The site on this Sigma-70-like protein from Streptomyces posed a problem of mixed chemistry. Its strands placed aromatic and aliphatic side chains among glutamines, beside polar loops and helical leucines, so a partner had to cover nonpolar surface while accommodating hydrogen-bonding groups. All structures and binding outcomes described here were computed, not measured.

Target sequence: MTTHKATAERQGRFWVVSIDGLPKGEQNVTQGLTWTEAHDNARDLVSLVLDIEDDPTAYTVELIPGDPAMFKVVREAEEADVAAREAERRRRVAMTRAAKTLVGLGLTQAEAGRMLGVTHQRIAQLAPKAPNKSAKKKPVAAPDRHDVRGGSADASDSPPG

Starting minibinder, 63 residues: SKNMSPKKLEKLLAILKMMAINFIETFGKPSSDDEELQAELKKVYGKQSDKNLKMFVKVANSL

Predicted structure:
Amino acid sequence: MTTHKATAERQGRFWVVSIDGLPKGEQNVTQGLTWTEAHDNARDLVSLVLDIEDDPTAYTVELIPGDPAMFKVVREAEEADVAAREAERRRRVAMTRAAKTLVGLGLTQAEAGRMLGVTHQRIAQLAPKAPNKSAKKKPVAAPDRHDVRGGSADASDSPPG
Amino acid sequence: SKNMSPKKLEKLLAILKMMAINFIETFGKPSSDDEELQAELKKVYGKQSDKNLKMFVKVANSL
Repeated sequence: MTTHKATAERQGRFWVVSIDGLPKGEQNVTQGLTWTEAHDNARDLVSLVLDIEDDPTAYTVELIPGDPAMFKVVREAEEADVAAREAERRRRVAMTRAAKTLVGLGLTQAEAGRMLGVTHQRIAQLAPKAPNKSAKKKPVAAPDRHDVRGGSADASDSPPG
Repeated sequence: SKNMSPKKLEKLLAILKMMAINFIETFGKPSSDDEELQAELKKVYGKQSDKNLKMFVKVANSL
């Protein structure tokens, strides 16, 4: 997938859009009355000039303002948004590793949950044990006399999803 | 591209016409002096080739 950079300059009530990287001599400028229209017209021009299908999965246009003050604040907002999404992804990965490590070191799911500030059900989701017999079927006959789960002490409610 | 279909040419001329209309609404009727007009167009639309700017001048003068 190819990303085409395009720079938008405000002129009166419309945006003038210049598209980088198109073949020399081809039309590389278009316009729009709104930011959305300017972006869509830039996509149309790329499709037209390069004779490619107008398919959002085949290429994208990145529309950026040419005004340095606009560019600065838009870039700062975009960078902050990207950083927040990456931080959330890293938090999820770190939480999973922590849950797996604590359970692997011998902590109960309840204690690992208390250390990490989540329910024991959440620990079970993050650090699943091997597929257990309860998930597939139950013994039909006499109970195993040393069955560790006897229905006791798993006091937590189902976690909220 | 080199082998422009009639439909592609029509779409390109429509783009230039719309740009010329917006230019005139913003900056007034263009001068009949093509070099002055081309210089003003270059200030607003300057990432176009000289060939495209000259075509733009012709479209703007036809309005």

The binder initially met the target through helix 1, the end of helix 2 and the following loop. All substitutions were made in the binder.

## Trial 1

With tyrosine in place of Met18, leucine in place of Asn22 and proline in place of Phe27, predicted affinity fell far below that of the starting design. No reliable pose emerged. Leucine could not reproduce Asn22's hydrogen bond to target Gln31, and proline may have distorted helix 1, but their effects were not separable.

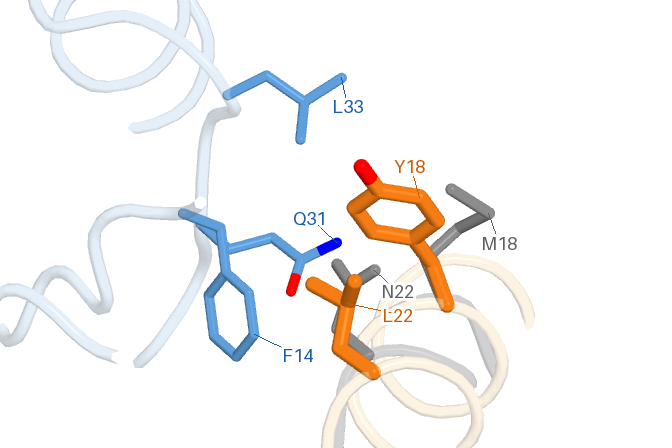
Leucine in place of Asn22 and tyrosine in place of Met18, overlaid on the earlier pose (old side chains gray, new orange), with target Phe14, Gln31 and Leu33 (blue). Throughout, dashed lines are the polar contacts of just the one model drawn; the text goes by what most predictions agree on, which may be fewer bonds.

## Trial 2

The modelled interaction was essentially unaffected by histidine in place of Asn22. Histidine still lay against target Phe14 and exchanged the hydrogen bond to target Gln31 for one to the backbone of target Gln11. One polar contact plausibly compensated for the other; the substitution was not kept.

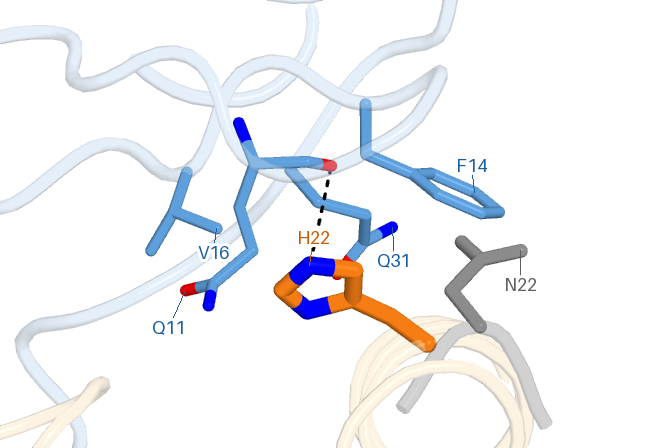
Histidine in place of Asn22, with target Gln11, Phe14, Val16 and Gln31.

## Trial 3

Serine in place of Met18, histidine in place of Met19 and tyrosine in place of Glu25 rendered the binder far less sticky in silico. Its placement became uncertain. Met19 had covered target Val29, Thr30 and Gln31, a surface perhaps ill suited to a rigid, polar ring, although the other substitutions could have contributed.

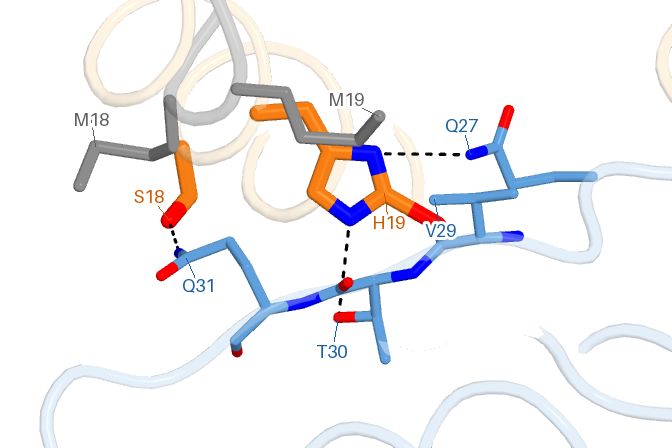
Histidine in place of Met19 and serine in place of Met18, with target Gln27, Val29, Thr30 and Gln31.

## Trial 4

For the binder carrying glutamate in place of Val44, predicted association was disfavored relative to the running best. Valine had rested against target Gln11 and Val16. The variant lacked a dependable pose, possibly because partly burying a carboxylate there was costly.

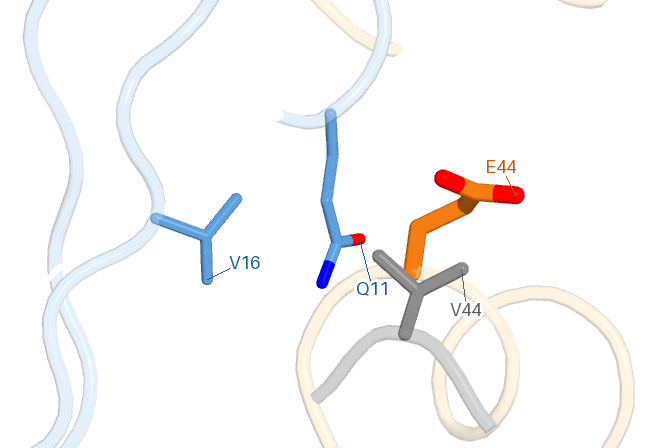
Glutamate in place of Val44, with target Gln11 and Val16.

## Trial 5

With glutamate in place of Leu12 and glutamine in place of both Met18 and Lys47, computed affinity declined. Leu12 had contacted target Gln27 and Leu48, so charge beside that nonpolar target leucine was one possible cause. No trustworthy pose was available to test this.

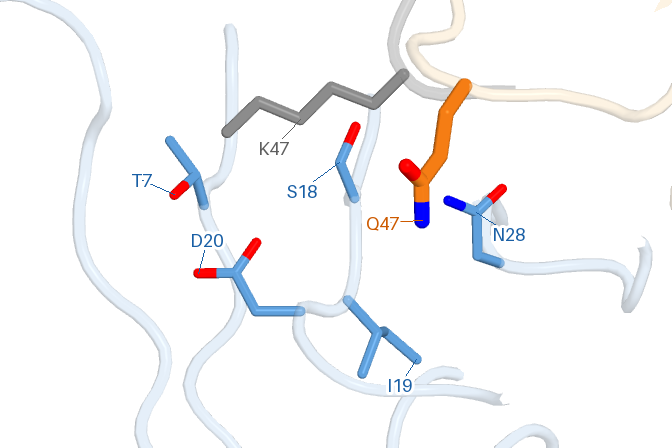
Glutamine in place of Lys47, overlaid on the earlier pose, with target Ser18, Asp20 and Asn28.

## Trial 6

The predicted interaction suffered with leucine in place of Ser49, and the binding geometry became uncertain. This loop serine had only grazed target Gly25, so its contacts did not explain the loss.

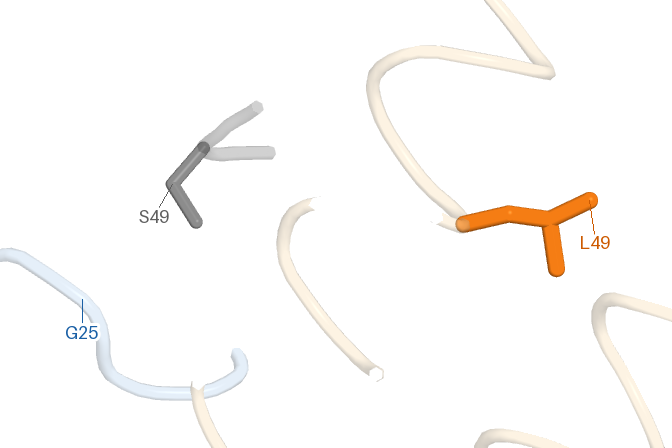
Leucine in place of Ser49, overlaid on the earlier pose, with target Gly25.

## Trial 7

Histidine in place of both Met18 and Val44, with leucine in place of Gln48, made the binder much less sticky in the prediction. No convincing complex formed. Among several possible causes, leucine lacked the amide with which Gln48 had hydrogen-bonded to target Gln27.

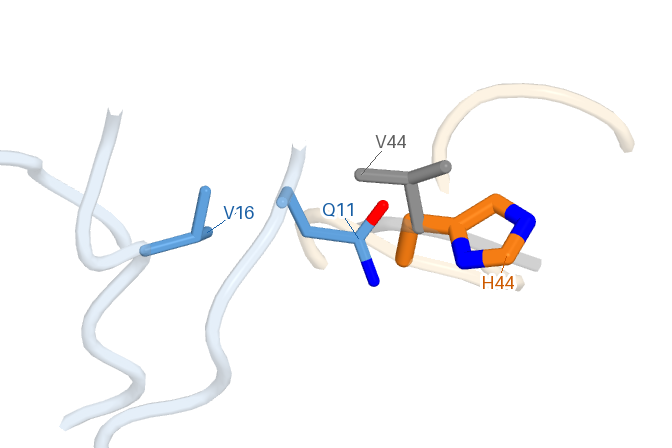
Histidine in place of Val44, with target Gln11 and Val16.

## Trial 8

With isoleucine in place of Ser1 and histidine in place of both Met18 and Lys47, modelled association was disfavored. Met18 and Lys47 had made backbone hydrogen bonds to target Gln31 and Asn28, respectively. Such bonds can survive substitution, and without a reliable pose the cause remained unclear.

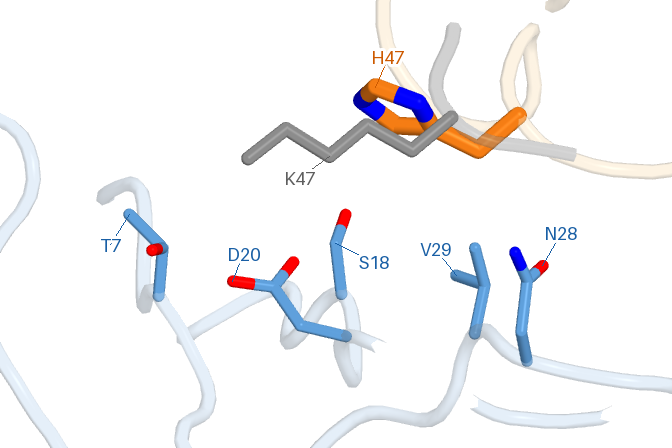
Histidine in place of Lys47, with target Ser18, Asp20 and Asn28.

## Trial 9

With serine in place of Glu25, affinity in silico was on par with the running best. The salt bridge from helix 1 to target Arg13 disappeared without replacement, suggesting that it contributed little. The starting design remained the running best.

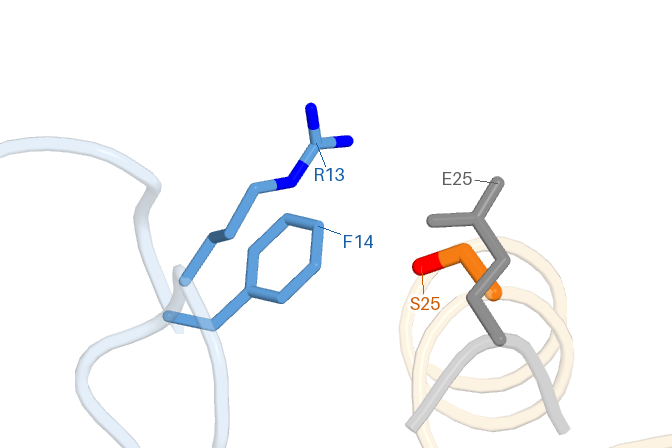
Serine in place of Glu25, with target Arg13 and Phe14.

## Trial 10

With phenylalanine in place of Leu16, glutamine in place of Met18 and leucine in place of Phe56, the predicted interaction benefited greatly. Phe16 lay against target Gln27, which leucine had only brushed, and binder Asn52 gained a hydrogen bond to that same residue. Gln18 rested on target Gln31 without the earlier backbone hydrogen bond, and binder Glu25 lost its salt bridge. Position 56, in helix 3, made no persistent target contact before or after.

Fuller engagement of target Gln27 was a plausible explanation, although no single substitution could be credited. All three were carried forward.

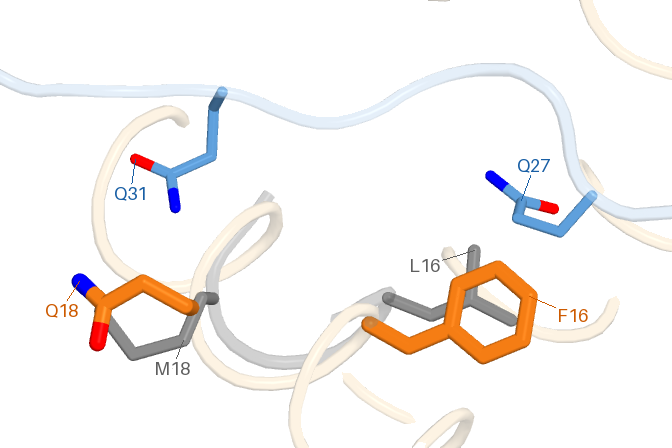
Glutamine in place of Met18 and phenylalanine in place of Leu16, with target Gln27 and Gln31.

## Trial 11

Lysine in place of Leu9 left the modelled binder no more or less sticky and was not retained. Neither side chain steadily touched the target, which probably explained why this helix 1 position accepted a charge.

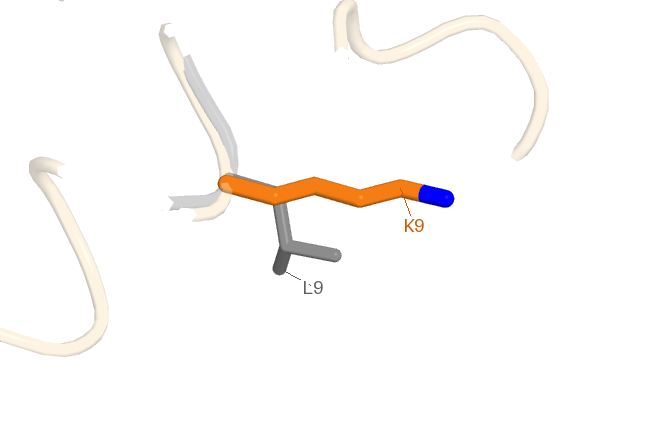
Lysine in place of Leu9, with no target residue close enough to draw.

## Trial 12

For the binder carrying glutamate in place of Lys11, computed association matched that of the running best, which stayed unchanged. Both residues leaned on target Leu48, suggesting that the contact used their methylene groups regardless of charge.

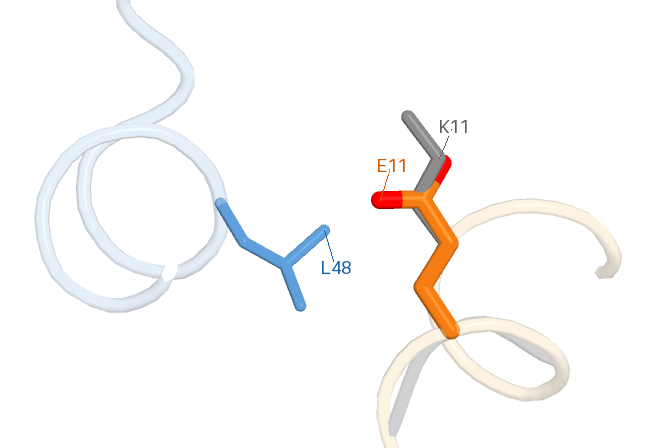
Glutamate in place of Lys11, with target Leu48.

## Trial 13

With histidine in place of Gln48, predicted affinity declined steeply. The loop glutamine had hydrogen-bonded to target Gln27 while lying against target Val29, and the variant could not be placed reliably. A ring apparently could not match the reach and geometry of the flexible amide side chain.

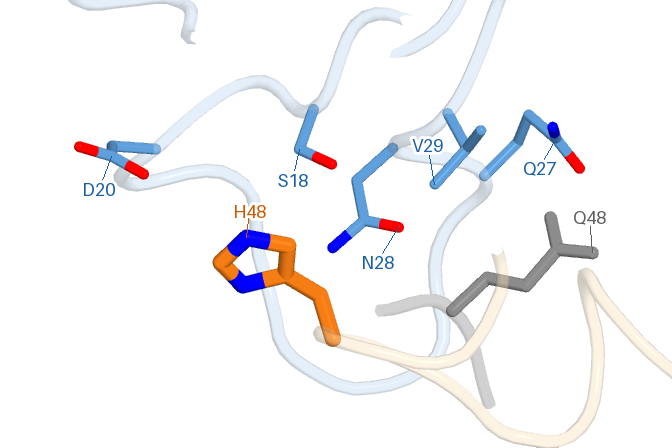
Histidine in place of Gln48, with target Gln27, Asn28 and Val29.

## Trial 14

With serine in place of Gly46, the modelled interaction benefited, and this variant became the running best. Neither residue made a lasting target contact. Elsewhere, binder Phe27 gained packing against target Gln11, while binder Tyr45 lost contact with target Val29 and binder Lys47 lost its backbone hydrogen bond to target Asn28. These exchanges did not clearly explain the gain; serine may have restricted the loop favorably.

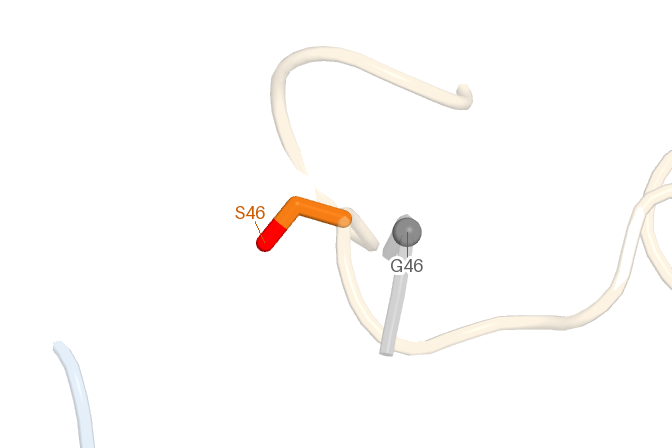
Serine in place of Gly46, with no target residue close enough to draw.

## Trial 15

Tryptophan in place of Asn22 rendered the binder less sticky in silico. The indole spread across target Phe14, Gln31, Gly32 and Leu33, but this position's hydrogen bond to target Gln31 vanished, as did binder Gln18's packing there. Broader coverage and new contacts from binder Met19 and Tyr45 to that glutamine apparently did not compensate.

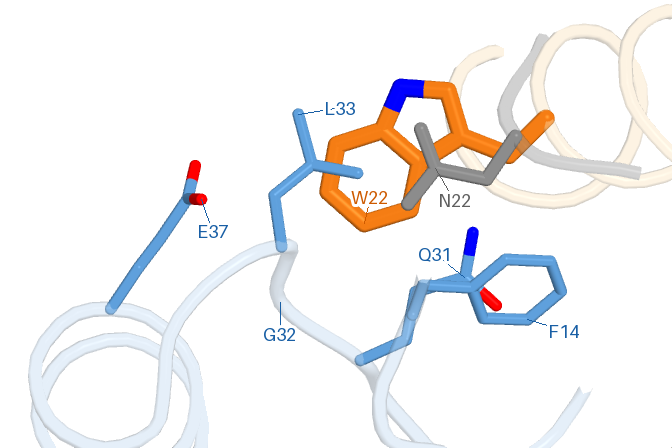
Tryptophan in place of Asn22, with target Phe14, Gln31, Gly32 and Leu33.

## Trial 16

With methionine in place of Leu12, glutamate in place of Val44 and phenylalanine in place of Tyr45, predicted association was strongly disfavored. No credible pose remained. Val44 had contacted target Gln11, and Tyr45 target Phe14 and Val16. Glutamate had already been unfavorable alone, so the cost of removing the tyrosine hydroxyl could not be established.

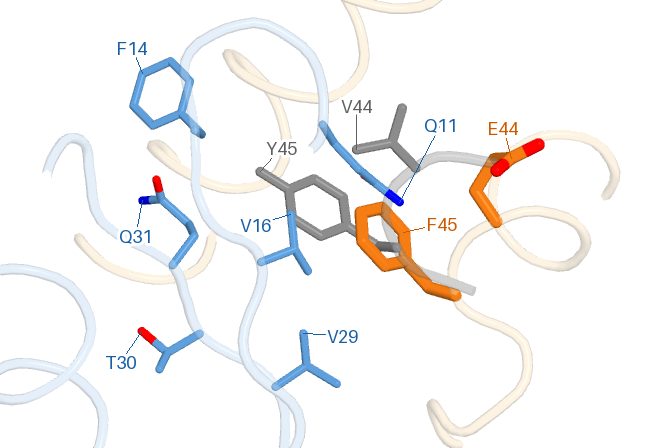
Phenylalanine in place of Tyr45 and glutamate in place of Val44, with target Gln11, Phe14 and Val16.

## Trial 17

With glycine in place of Phe27 and asparagine in place of both Val44 and Gln48, computed affinity dropped sharply. The pose was indeterminate. Glycine removed a ring that had covered target Gln11 and Phe14, position 44 became polar, and the shorter amide at 48 may not have reached target Gln27; any could have contributed.

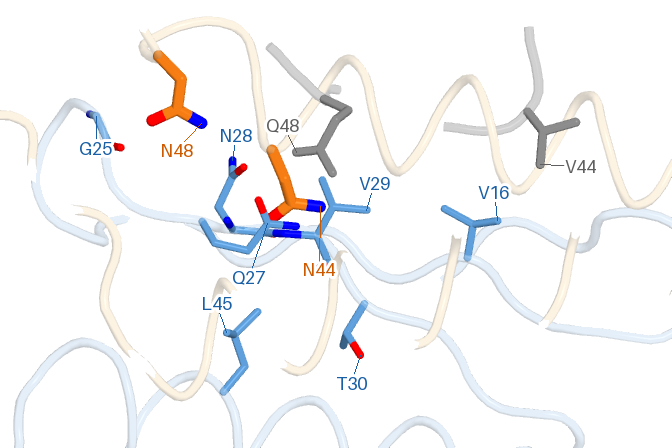
Asparagine in place of Val44 and Gln48, overlaid on the earlier pose, with target Val16, Gln27 and Val29.

## Trial 18

With threonine in place of Leu12, the predicted interaction was essentially unaffected. Threonine lost the packing against target Gln27 and merely skimmed target Leu48, while binder Ile15 gained a possibly compensating contact with target Thr30. The substitution was not kept.

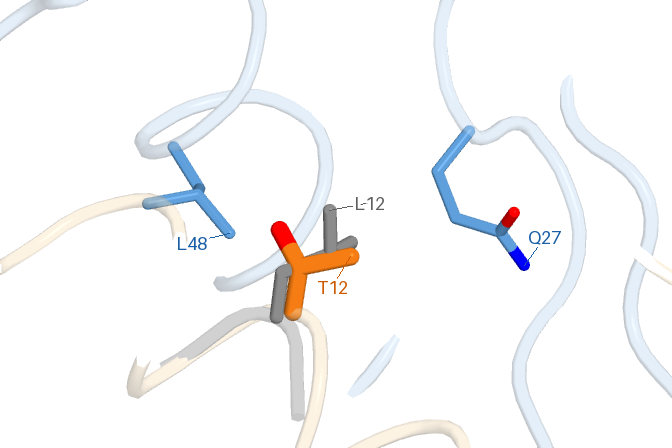
Threonine in place of Leu12, with target Gln27 and Leu48.

## Trial 19

Valine in place of Tyr45 made the modelled binder far less sticky. Tyrosine had spanned target Phe14 and Val16, and no well-defined pose survived its replacement. Valine, although hydrophobic, was probably too small to cover this patch.

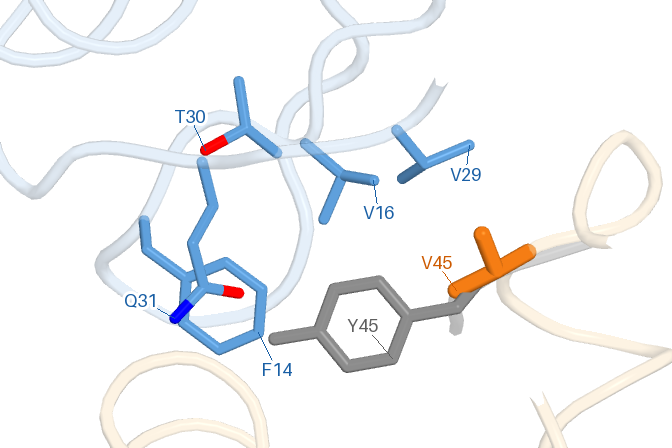
Valine in place of Tyr45, with target Phe14, Val16 and Val29.

## The resulting design

The best design came from trial 14 and was predicted to bind far better than the start. It carried phenylalanine in place of Leu16, glutamine in place of Met18, serine in place of Gly46 and leucine in place of Phe56.

Final sequence: SKNMSPKKLEKLLAIFKQMAINFIETFGKPSSDDEELQAELKKVYSKQSDKNLKMLVKVANSL

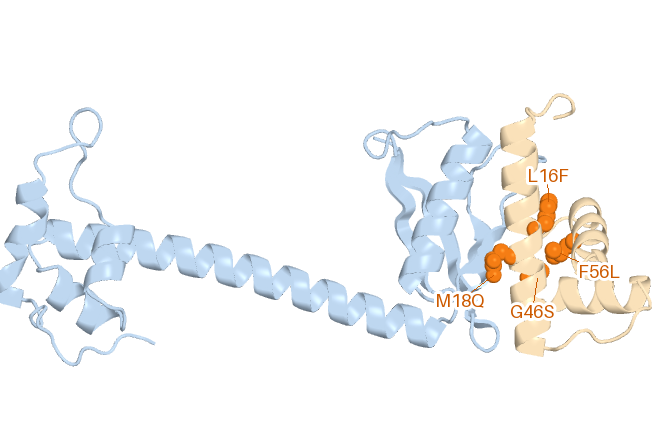
The final complex, with the target pale blue, the binder pale orange and side chains differing from the start as orange spheres.

The predictions favored a large aromatic residue at binder position 45 over target Phe14 and Val16, glutamine at 48 against target Gln27 and Val29, valine at 44, and a modestly sized hydrogen-bonding residue, asparagine or histidine, at 22. Binder Met19 and Phe27 also covered the target strands, although neither was tested alone. Serine was favored at loop position 46, and binder Phe16, Gln18 and Leu56 as a group, while positions 9, 11, 12 and 25 tolerated the single substitutions tried. The predictions argued against glutamate at 44, a small side chain at 45, histidine at 48, leucine at 49 and tryptophan at 22.